Designing a minibinder against a CopY family transcriptional regulator

Our target is a CopY family transcriptional regulator from Actinomycetes, or possibly one domain of it. The site we are looking at combines a helical surface with a neighboring strand and loop.

Here is the target: MAGERTRERGELEGEVMRILWEASEPLSAREIQAVFTGHVPAYTTLMTALERLQKKGDVVRSGDSPRKVRFHAARSGDEHVGRSMMSALDGAGDRQAALLQFAGHLAEEDLDLLRSAITGKTSRKRR

And here is the starting binder, 64 residues long: QSAEERRRQKREMRAAFDWLMENYGELVSDEDLDALFLAWRDGDARRFWRLFRRVMREVARALQ

Structure prediction before any mutation:
């Protein structure tokens, strides 16, 4: 299985995050392993991925109980996407130019959603 | 202790750990799994094998 290690690292972390975002409660590593579809990672492979995600701040290890150690996503999937977008912006050489390019490529529907969010409208009705 | 010896020791610990999980993972507590993982990650072979032997005795007892 040539090349498995490099490709699995990025793909594995993504799969773990999707599992945790869909979970209704924190999961043990064994429970995460059991939910995998397709290639099931070895326990140490999964634990290494969880540790990397924890160091990146994407996963929180909980379970002050001596009987259980569990993992959950630090943020919702939507919050994670938002943070990833801000990280890209922080890396830009010119923030204003990057923002203008982003805004210029927004579909009309997405631009309308952004306007609504910025104006602070509540869940309520039009006038 | 050479870098190669350390890598070999970690591979041996990993192999034993993965074998344990494949064959008796249902009998090992989450607490013990976490402790074994940390010992393996840190390369602490003495602690790892002490924990592993204890866990194996508990597994053997559970199978009786």
């Amino acid at each position: 299985m040539a090349g498995e290690r490099t490709r699995e690292r990025g793909e594995l972390e993504g799969e773990v995050m999707r599992i945790l975002w869909e979970a209704s409660e924190p999961l043990s590593a064994r429970e995460i392993q059991a939910v995998f579809t397709g290639h099931v990672p070895a326990y140490t492979t999964l634990m290494t991925a969880l540790e990397r995600l924890q160091k990146k701040g994407d996963v929180v290890r909980s379970g002050d109980s001596p009987r259980k150690v569990r993992f959950h996503a630090a943020r919702s999937g939507d919050e994670h996407v938002g943070r990833s977008m801000m990280s890209a912006l922080d890396g830009a050489g010119d923030r204003q130019a990057a923002l203008l390019q982003f805004a210029g490529h927004l579909a009309e529907e997405d631009l309308d959603l952004l306007r609504s969010a910025i104006t602070g409208k509540t869940s309520r009705k039009r006038r | 202790q050479s870098a190669e010896e350390r890598r070999r020791q970690k591979r041996e610990m990993r192999a034993a750990f993965d074998w344990l999980m494949e064959n008796y993972g249902e009998l090992v507590s989450d607490e013990d799994l976490d402790a074994l993982f940390l010992a393996w990650r840190d390369g602490d072979a003495r602690r790892f094998w002490r924990l592993f032997r204890r866990v194996m005795r508990e597994v053997a007892r559970a199978l009786q």

The target's helices present Arg30, Tyr43, Thr44, Met47, Thr48 and Glu51, its strand presents Arg61, and its loop presents Pro66 through Val69. The binder faces them with two helices. Each variant mutates the best binder so far, which I call the template. However believable they seem, all the structures and binding effects are computed predictions, not measurements.

1. We begin with Phe37→Leu in the binder's second helix, where the phenylalanine rests against target Met47 and Thr48. If this mutation is introduced, the predicted verdict for binding is impairment, so the template stays. The variant has no reliable bound arrangement to inspect, but I suspect leucine covers this patch less well than a broad ring.

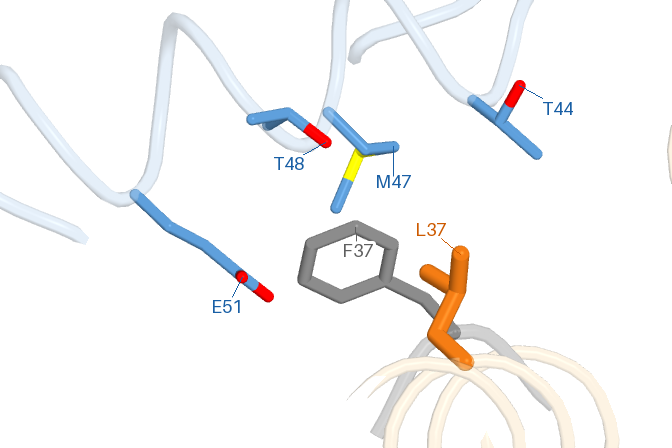
Phe37→Leu beside target Thr44, Met47, Thr48 and Glu51, with the old side chain gray, the new one orange and target residues blue. In every panel, a dashed line is a polar contact in that particular model; some don't hold up in repeat predictions, and the text doesn't count them.

2. Next comes Leu33→Gly, removing a second-helix side chain that leans on target Arg30 and Tyr43. On assessment, the variant is predicted to outperform the template, and it takes over that role. Glycine only grazes Tyr43, so its contacts do not explain the gain. Perhaps shedding bulk lets the helix settle more comfortably against the target.

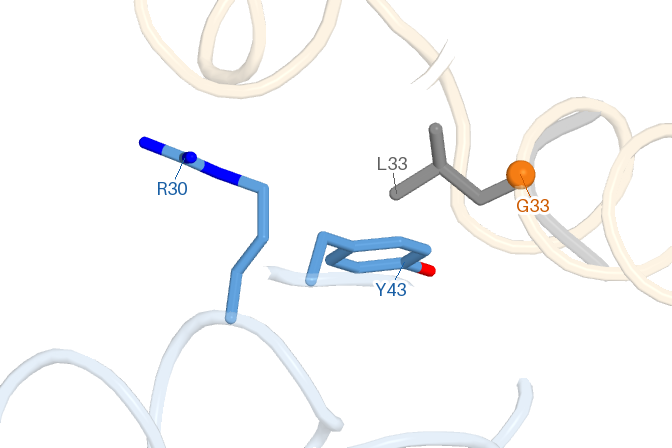
Leu33→Gly with target Arg30 and Tyr43.

3. One position along, Asp34→Leu replaces a residue that forms a salt bridge with target Arg61 and touches Val69. With leucine introduced, the modelled affinity rises, and we carry it forward. The salt bridge goes while the Val69 contact remains. A nonpolar partner for that valine may be worth more than a charge pair, which must compete with water.

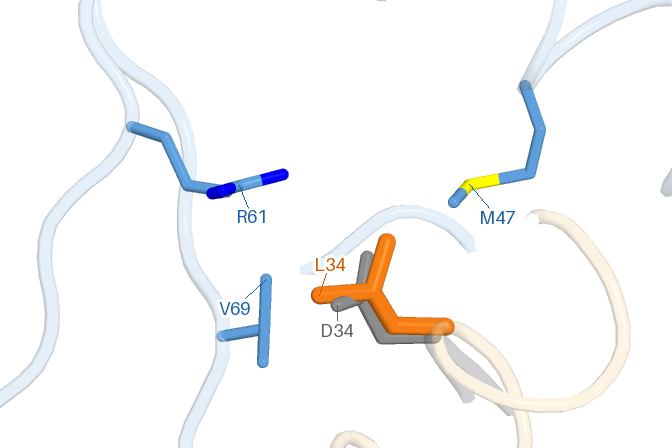
Asp34→Leu with target Met47, Arg61 and Val69.

4. Now Leu34→Ile swaps the leucine lying against target Val69 for its isomer. The way I read the prediction, this is a loss for binding, and leucine stays. Isoleucine touches Val69 too, so the difference is probably one of shape: it branches nearer the backbone and is generally less comfortable in a helix.

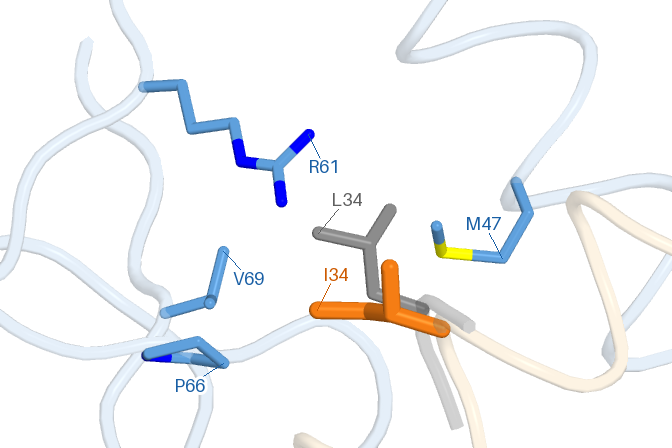
Leu34→Ile with target Met47, Arg61, Pro66 and Val69.

5. We move to the first helix for Gly25→Leu, where the glycine backbone hydrogen-bonds to target Arg30. As a result of this mutation, a great deal of predicted affinity is lost, and we keep glycine. Leucine preserves the bond and presses against Arg30, but binder Met21 loses its contact with that arginine. The added side chain may displace a more useful interaction.

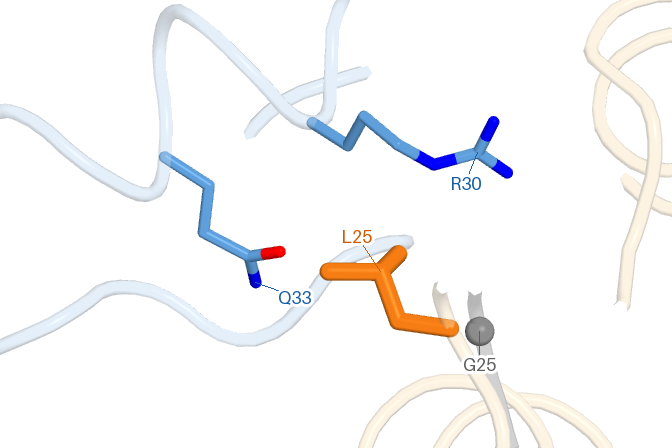
Gly25→Leu with target Arg30 and Gln33.

6. Glu26→Asp shortens a first-helix side chain that only brushes target Arg30. The mutation is computed to be neutral for binding, and the template is unchanged. Aspartate is just as marginal a contact, which suggests that reach matters little here.

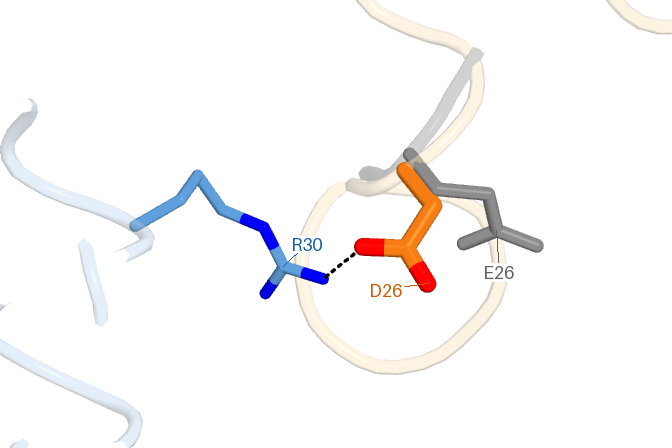
Glu26→Asp with target Arg30.

7. Consider Asp18→Thr, also in the first helix. The aspartate nestles against target Thr44 and hydrogen-bonds to both its backbone and its side chain. If threonine is introduced, the predicted verdict is severe impairment, so aspartate stays. Threonine hardly reaches Thr44, the bonds vanish, and binder Arg14 stops packing against that residue too. A short hydroxyl side chain apparently cannot replace a carboxylate that accepts several hydrogen bonds at once.

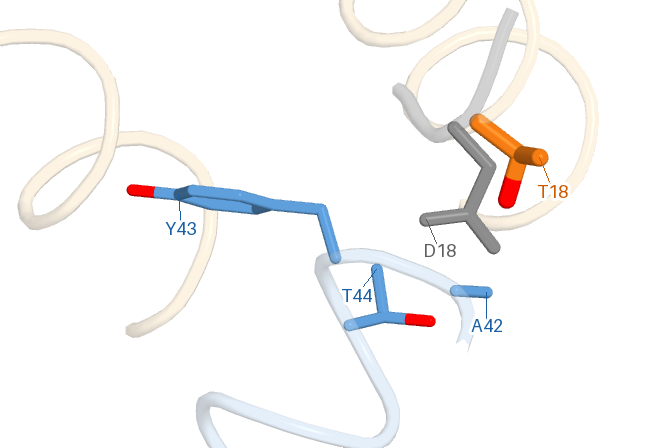
Asp18→Thr with target Ala42, Tyr43 and Thr44.

8. Asp18→Leu gives that same hydrogen-bonding partner of target Thr44 a nonpolar side chain of similar shape. When assessed, the variant falls far below the template in predicted binding and is set aside. No trustworthy complex emerges. Leucine's side chain cannot accept hydrogen bonds, so I infer that shape alone is not enough.

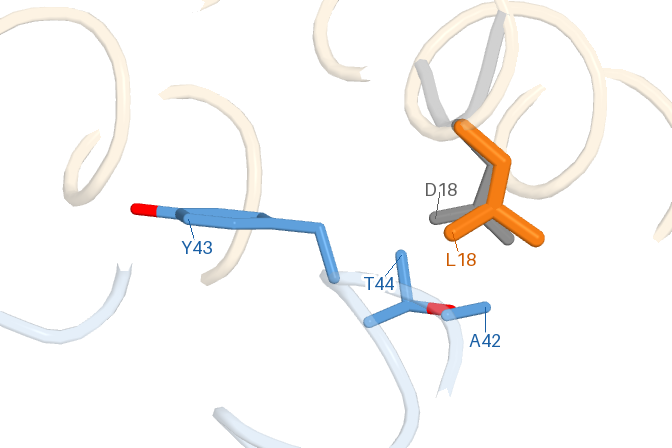
Asp18→Leu, overlaid on the template's pose, with target Ala42, Tyr43 and Thr44.

9. Glu26→Arg reverses the charge of the residue that skims target Arg30. With arginine introduced, the expected affinity holds steady, and we keep glutamate. The new side chain scarcely meets Arg30 either, probably leaving the charges too loosely coupled to matter.

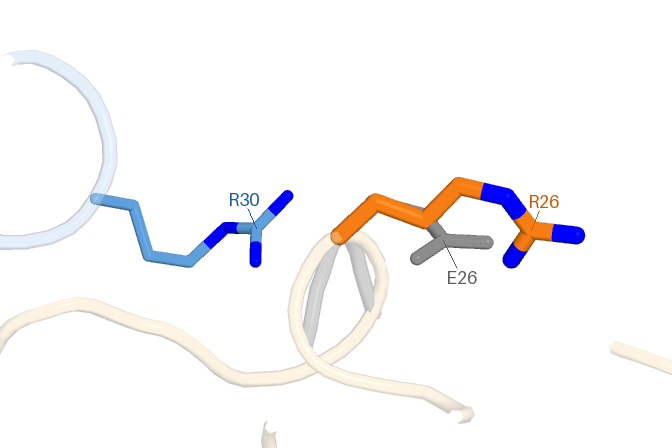
Glu26→Arg with target Arg30.

10. Here two mutations come together, Phe17→Leu and Glu31→Leu. In the first helix, Phe17 lies against target Tyr43 and Thr44; in the second, Glu31 touches target Pro66 and Arg67 and forms a salt bridge with the latter. As I see it, the pair is a predicted gain for binding, and both enter the template. Leu17 keeps the same partners, while Leu31 packs against Arg67 and makes a backbone-to-backbone hydrogen bond with it. Binder Asp18 also gains a bond to the backbone of target Tyr43, and the backbone of binder Gly33 bonds to that tyrosine as well. The binder may be seating more snugly, though I cannot credit either mutation alone.

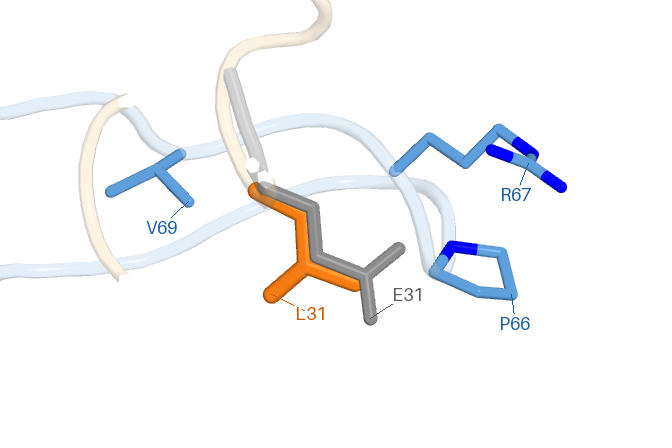
Glu31→Leu with target Pro66, Arg67 and Val69.

11. Next are Leu34→Tyr and Ala35→Asn in the second helix. The leucine now touches target Arg61 and Val69, while the alanine has no lasting contact. As a result of the pair, predicted affinity is neither gained nor lost, and the template stands. Tyrosine keeps both partners, reaches target Met47, and hydrogen-bonds to Arg61 and, through its backbone, to target Tyr43. Asn35 stays unengaged. The extra contacts bring no evident benefit, perhaps because burying polar groups has its own cost.

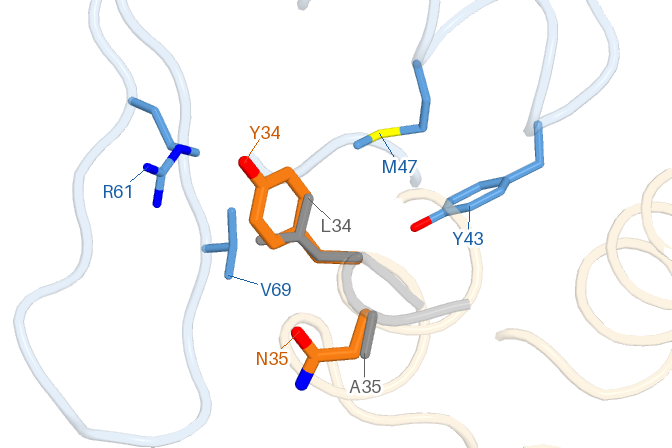
Leu34→Tyr and Ala35→Asn with target Tyr43, Met47, Arg61 and Val69.

12. Gly33→Phe adds a ring where the binder's backbone hydrogen-bonds to target Tyr43. This is predicted to be strongly unfavorable for binding, and glycine remains. The variant cannot be placed on the target with confidence. Since glycine also beats leucine here, I infer that this close approach leaves little room for bulk.

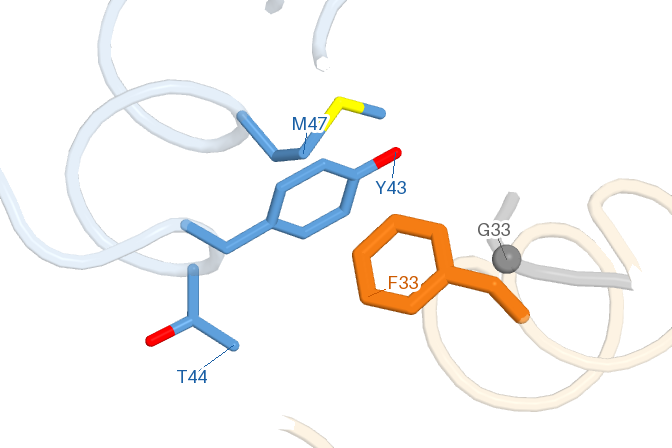
Gly33→Phe with target Tyr43, Thr44 and Met47.

13. Now take Glu26→Leu with Phe37→Arg. The glutamate grazes target Arg30, and the phenylalanine now spans target Met47, Thr48 and Glu51. If both are introduced, the computed verdict is severe impairment, so neither is kept. The binding geometry becomes uncertain. Given how tolerant position 26 has been, I suspect the lost ring, though this pair cannot establish that.

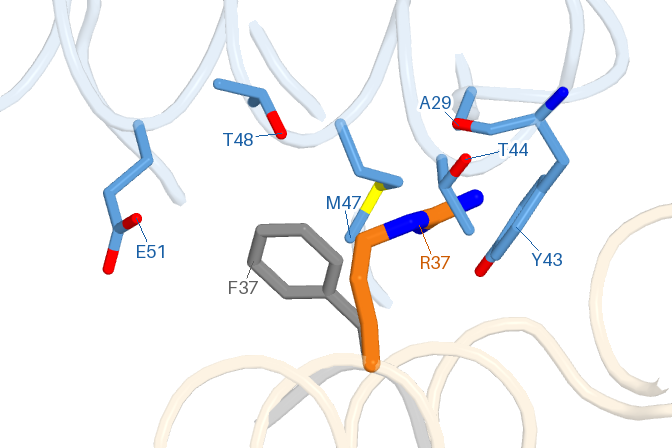
Phe37→Arg, overlaid on the template's pose, with target Tyr43, Thr44, Met47, Thr48 and Glu51.

14. Asp30→Glu comes with Phe37→Asn. In the second helix, Asp30 touches target Lys68 and Val69 and hydrogen-bonds to the Val69 backbone, while Phe37 covers the patch around target Met47. On assessment, the variant is predicted to underperform the template by a wide margin, and we drop it. There is no dependable structure to read. A longer acid might misplace the loop bond, asparagine might cover the patch poorly, or both.

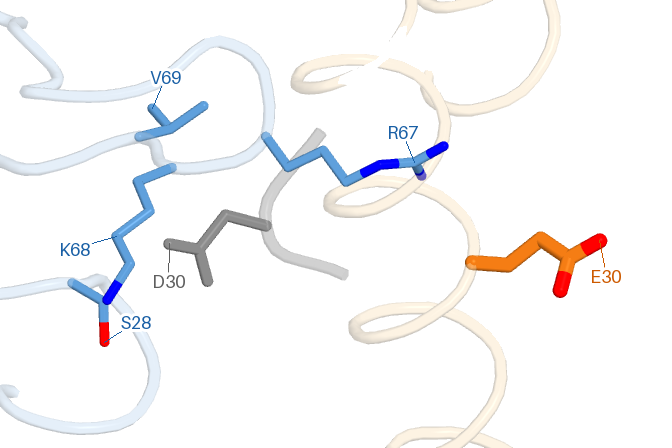
Asp30→Glu, overlaid on the template's pose, with target Ser28, Arg67, Lys68 and Val69.

15. Arg41→Lys changes a second-helix residue that forms a salt bridge with target Glu51 and sits near the like charge of target Lys55. With lysine introduced, modelled affinity stays about level, and arginine is retained. The salt bridge survives and the close approach to Lys55 disappears, so either positive side chain seems adequate.

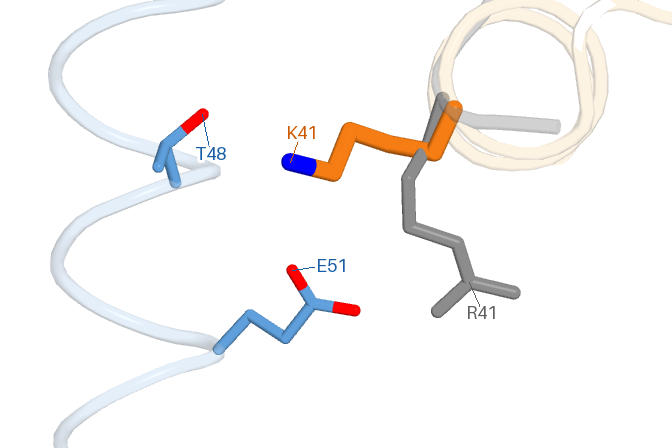
Arg41→Lys with target Thr48 and Glu51.

16. Leu17→Tyr is paired with Phe37→Arg. The leucine meets target Tyr43 and Thr44, and the phenylalanine meets target Met47, Thr48 and Glu51. To my eye, the prediction is a heavy loss for binding, leaving the template as it is. No convincing docked arrangement appears. Arginine at 37 is common to this variant and variant 13, which makes it a suspect, but the larger tyrosine could contribute.

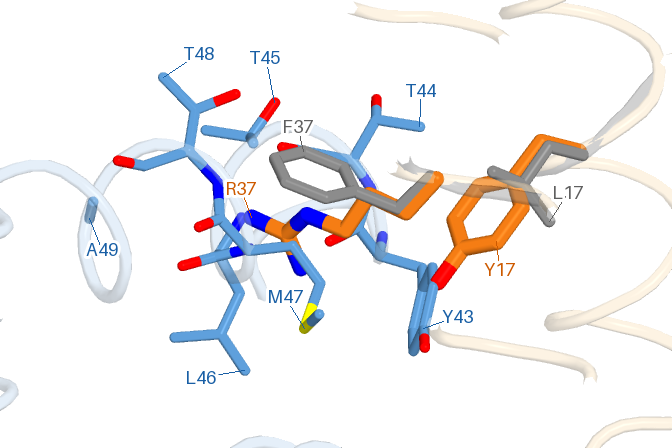
Leu17→Tyr and Phe37→Arg, overlaid on the template's pose, with target Tyr43 through Ala49.

17. Phe37→Asp, on its own, replaces the ring over target Met47, Thr48 and Glu51 with a short acid. As a result, much of the expected affinity is lost, and phenylalanine stays. The binder's placement is unresolved, but aspartate plausibly both gives up nonpolar packing and repels Glu51.

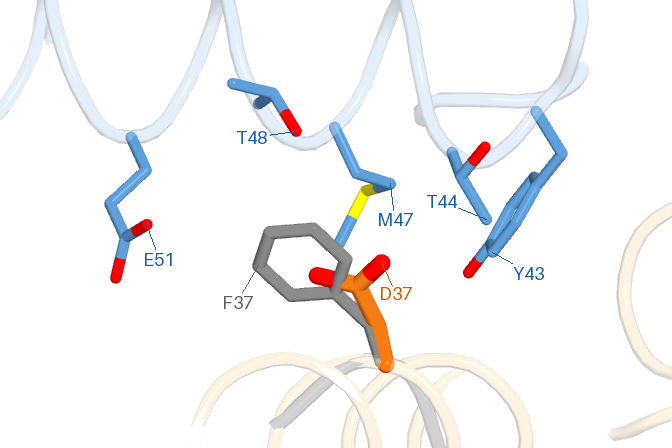
Phe37→Asp, overlaid on the template's pose, with target Tyr43, Thr44, Met47, Thr48 and Glu51.

18. We try Gly25→Leu in the present template, whose glycine backbone still bonds to target Arg30. The mutation is unfavorable for predicted binding and is not carried forward. Leucine contacts Arg30, but the backbone bond is lost, and binder Met21 again parts from that arginine. The recurring Met21 loss supports the idea that leucine disturbs the packing around Arg30.

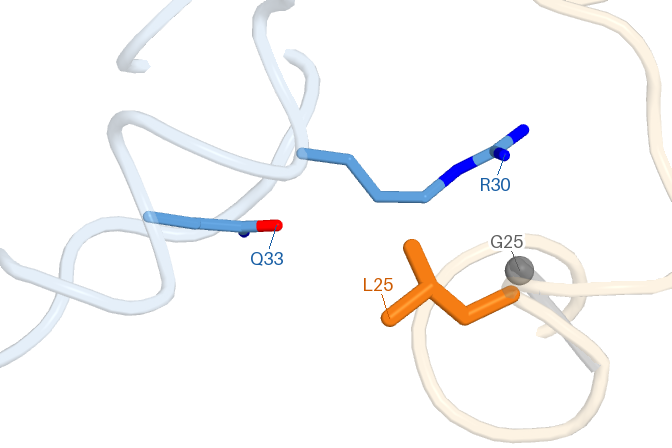
Gly25→Leu with target Arg30 and Gln33.

19. Phe37→Ser puts a small polar residue where the ring covers target Met47, Thr48 and Glu51. If serine is introduced, the predicted verdict is impairment, and the template holds. Serine touches only Met47, and binder Gly33 loses its backbone bond to target Tyr43. The ring may therefore help position the helix as well as cover the patch.

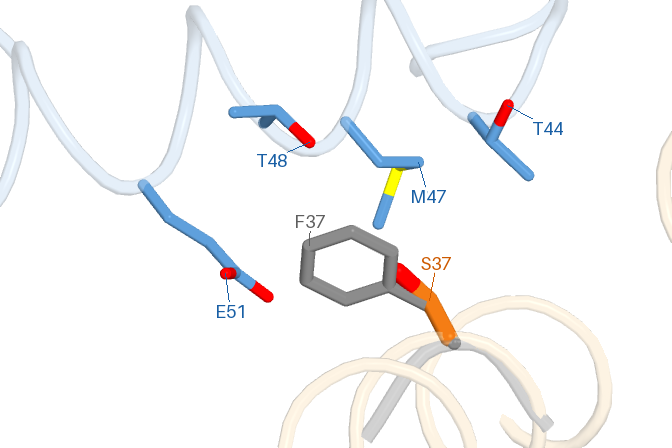
Phe37→Ser with target Thr44, Met47, Thr48 and Glu51.

The best design overall is variant 10, which carries Phe17→Leu, Glu31→Leu, Leu33→Gly and Asp34→Leu. It is predicted to bind far better than the starting design, with a confidently modelled interface.

Here is its sequence: QSAEERRRQKREMRAALDWLMENYGELVSDLDGLALFLAWRDGDARRFWRLFRRVMREVARALQ

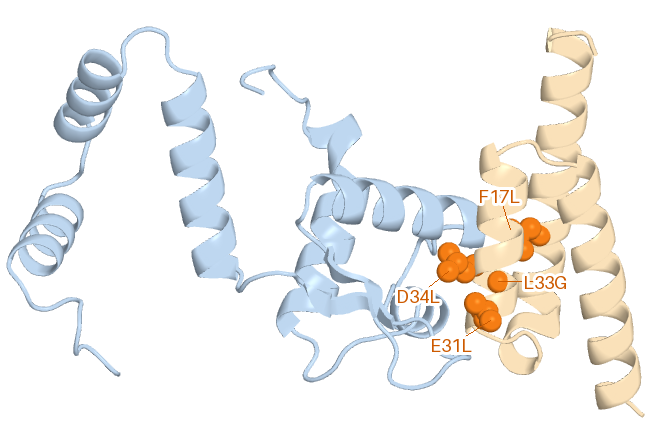
The whole final complex, with the target pale blue, the binder pale orange and side chains that differ from the start as orange spheres.

So what does this target want? On the binder's first helix, the predictions favor aspartate at 18, hydrogen-bonding to target Tyr43 and Thr44, and glycine at 25, which leaves binder Met21 against target Arg30. On the second, they favor glycine at 33 beside target Tyr43, leucine at 34 against target Arg61 and Val69, and phenylalanine at 37 across target Met47, Thr48 and Glu51. Leucines at 17 and 31 are favored as a pair.

Around these, either arginine or lysine at binder position 41 pairs with target Glu51, and position 26 accepts either charge. Binder Arg14 and Trp40 contact target Thr44, and binder Asp30 holds the target's loop, although no variant isolates their contributions.

The predictions argue against bulk at binder positions 25 and 33, isoleucine at 34, and giving up the carboxylate at 18 or the ring at 37. Above all, they favor a close fit that preserves the backbone hydrogen bonds over simply adding contacts.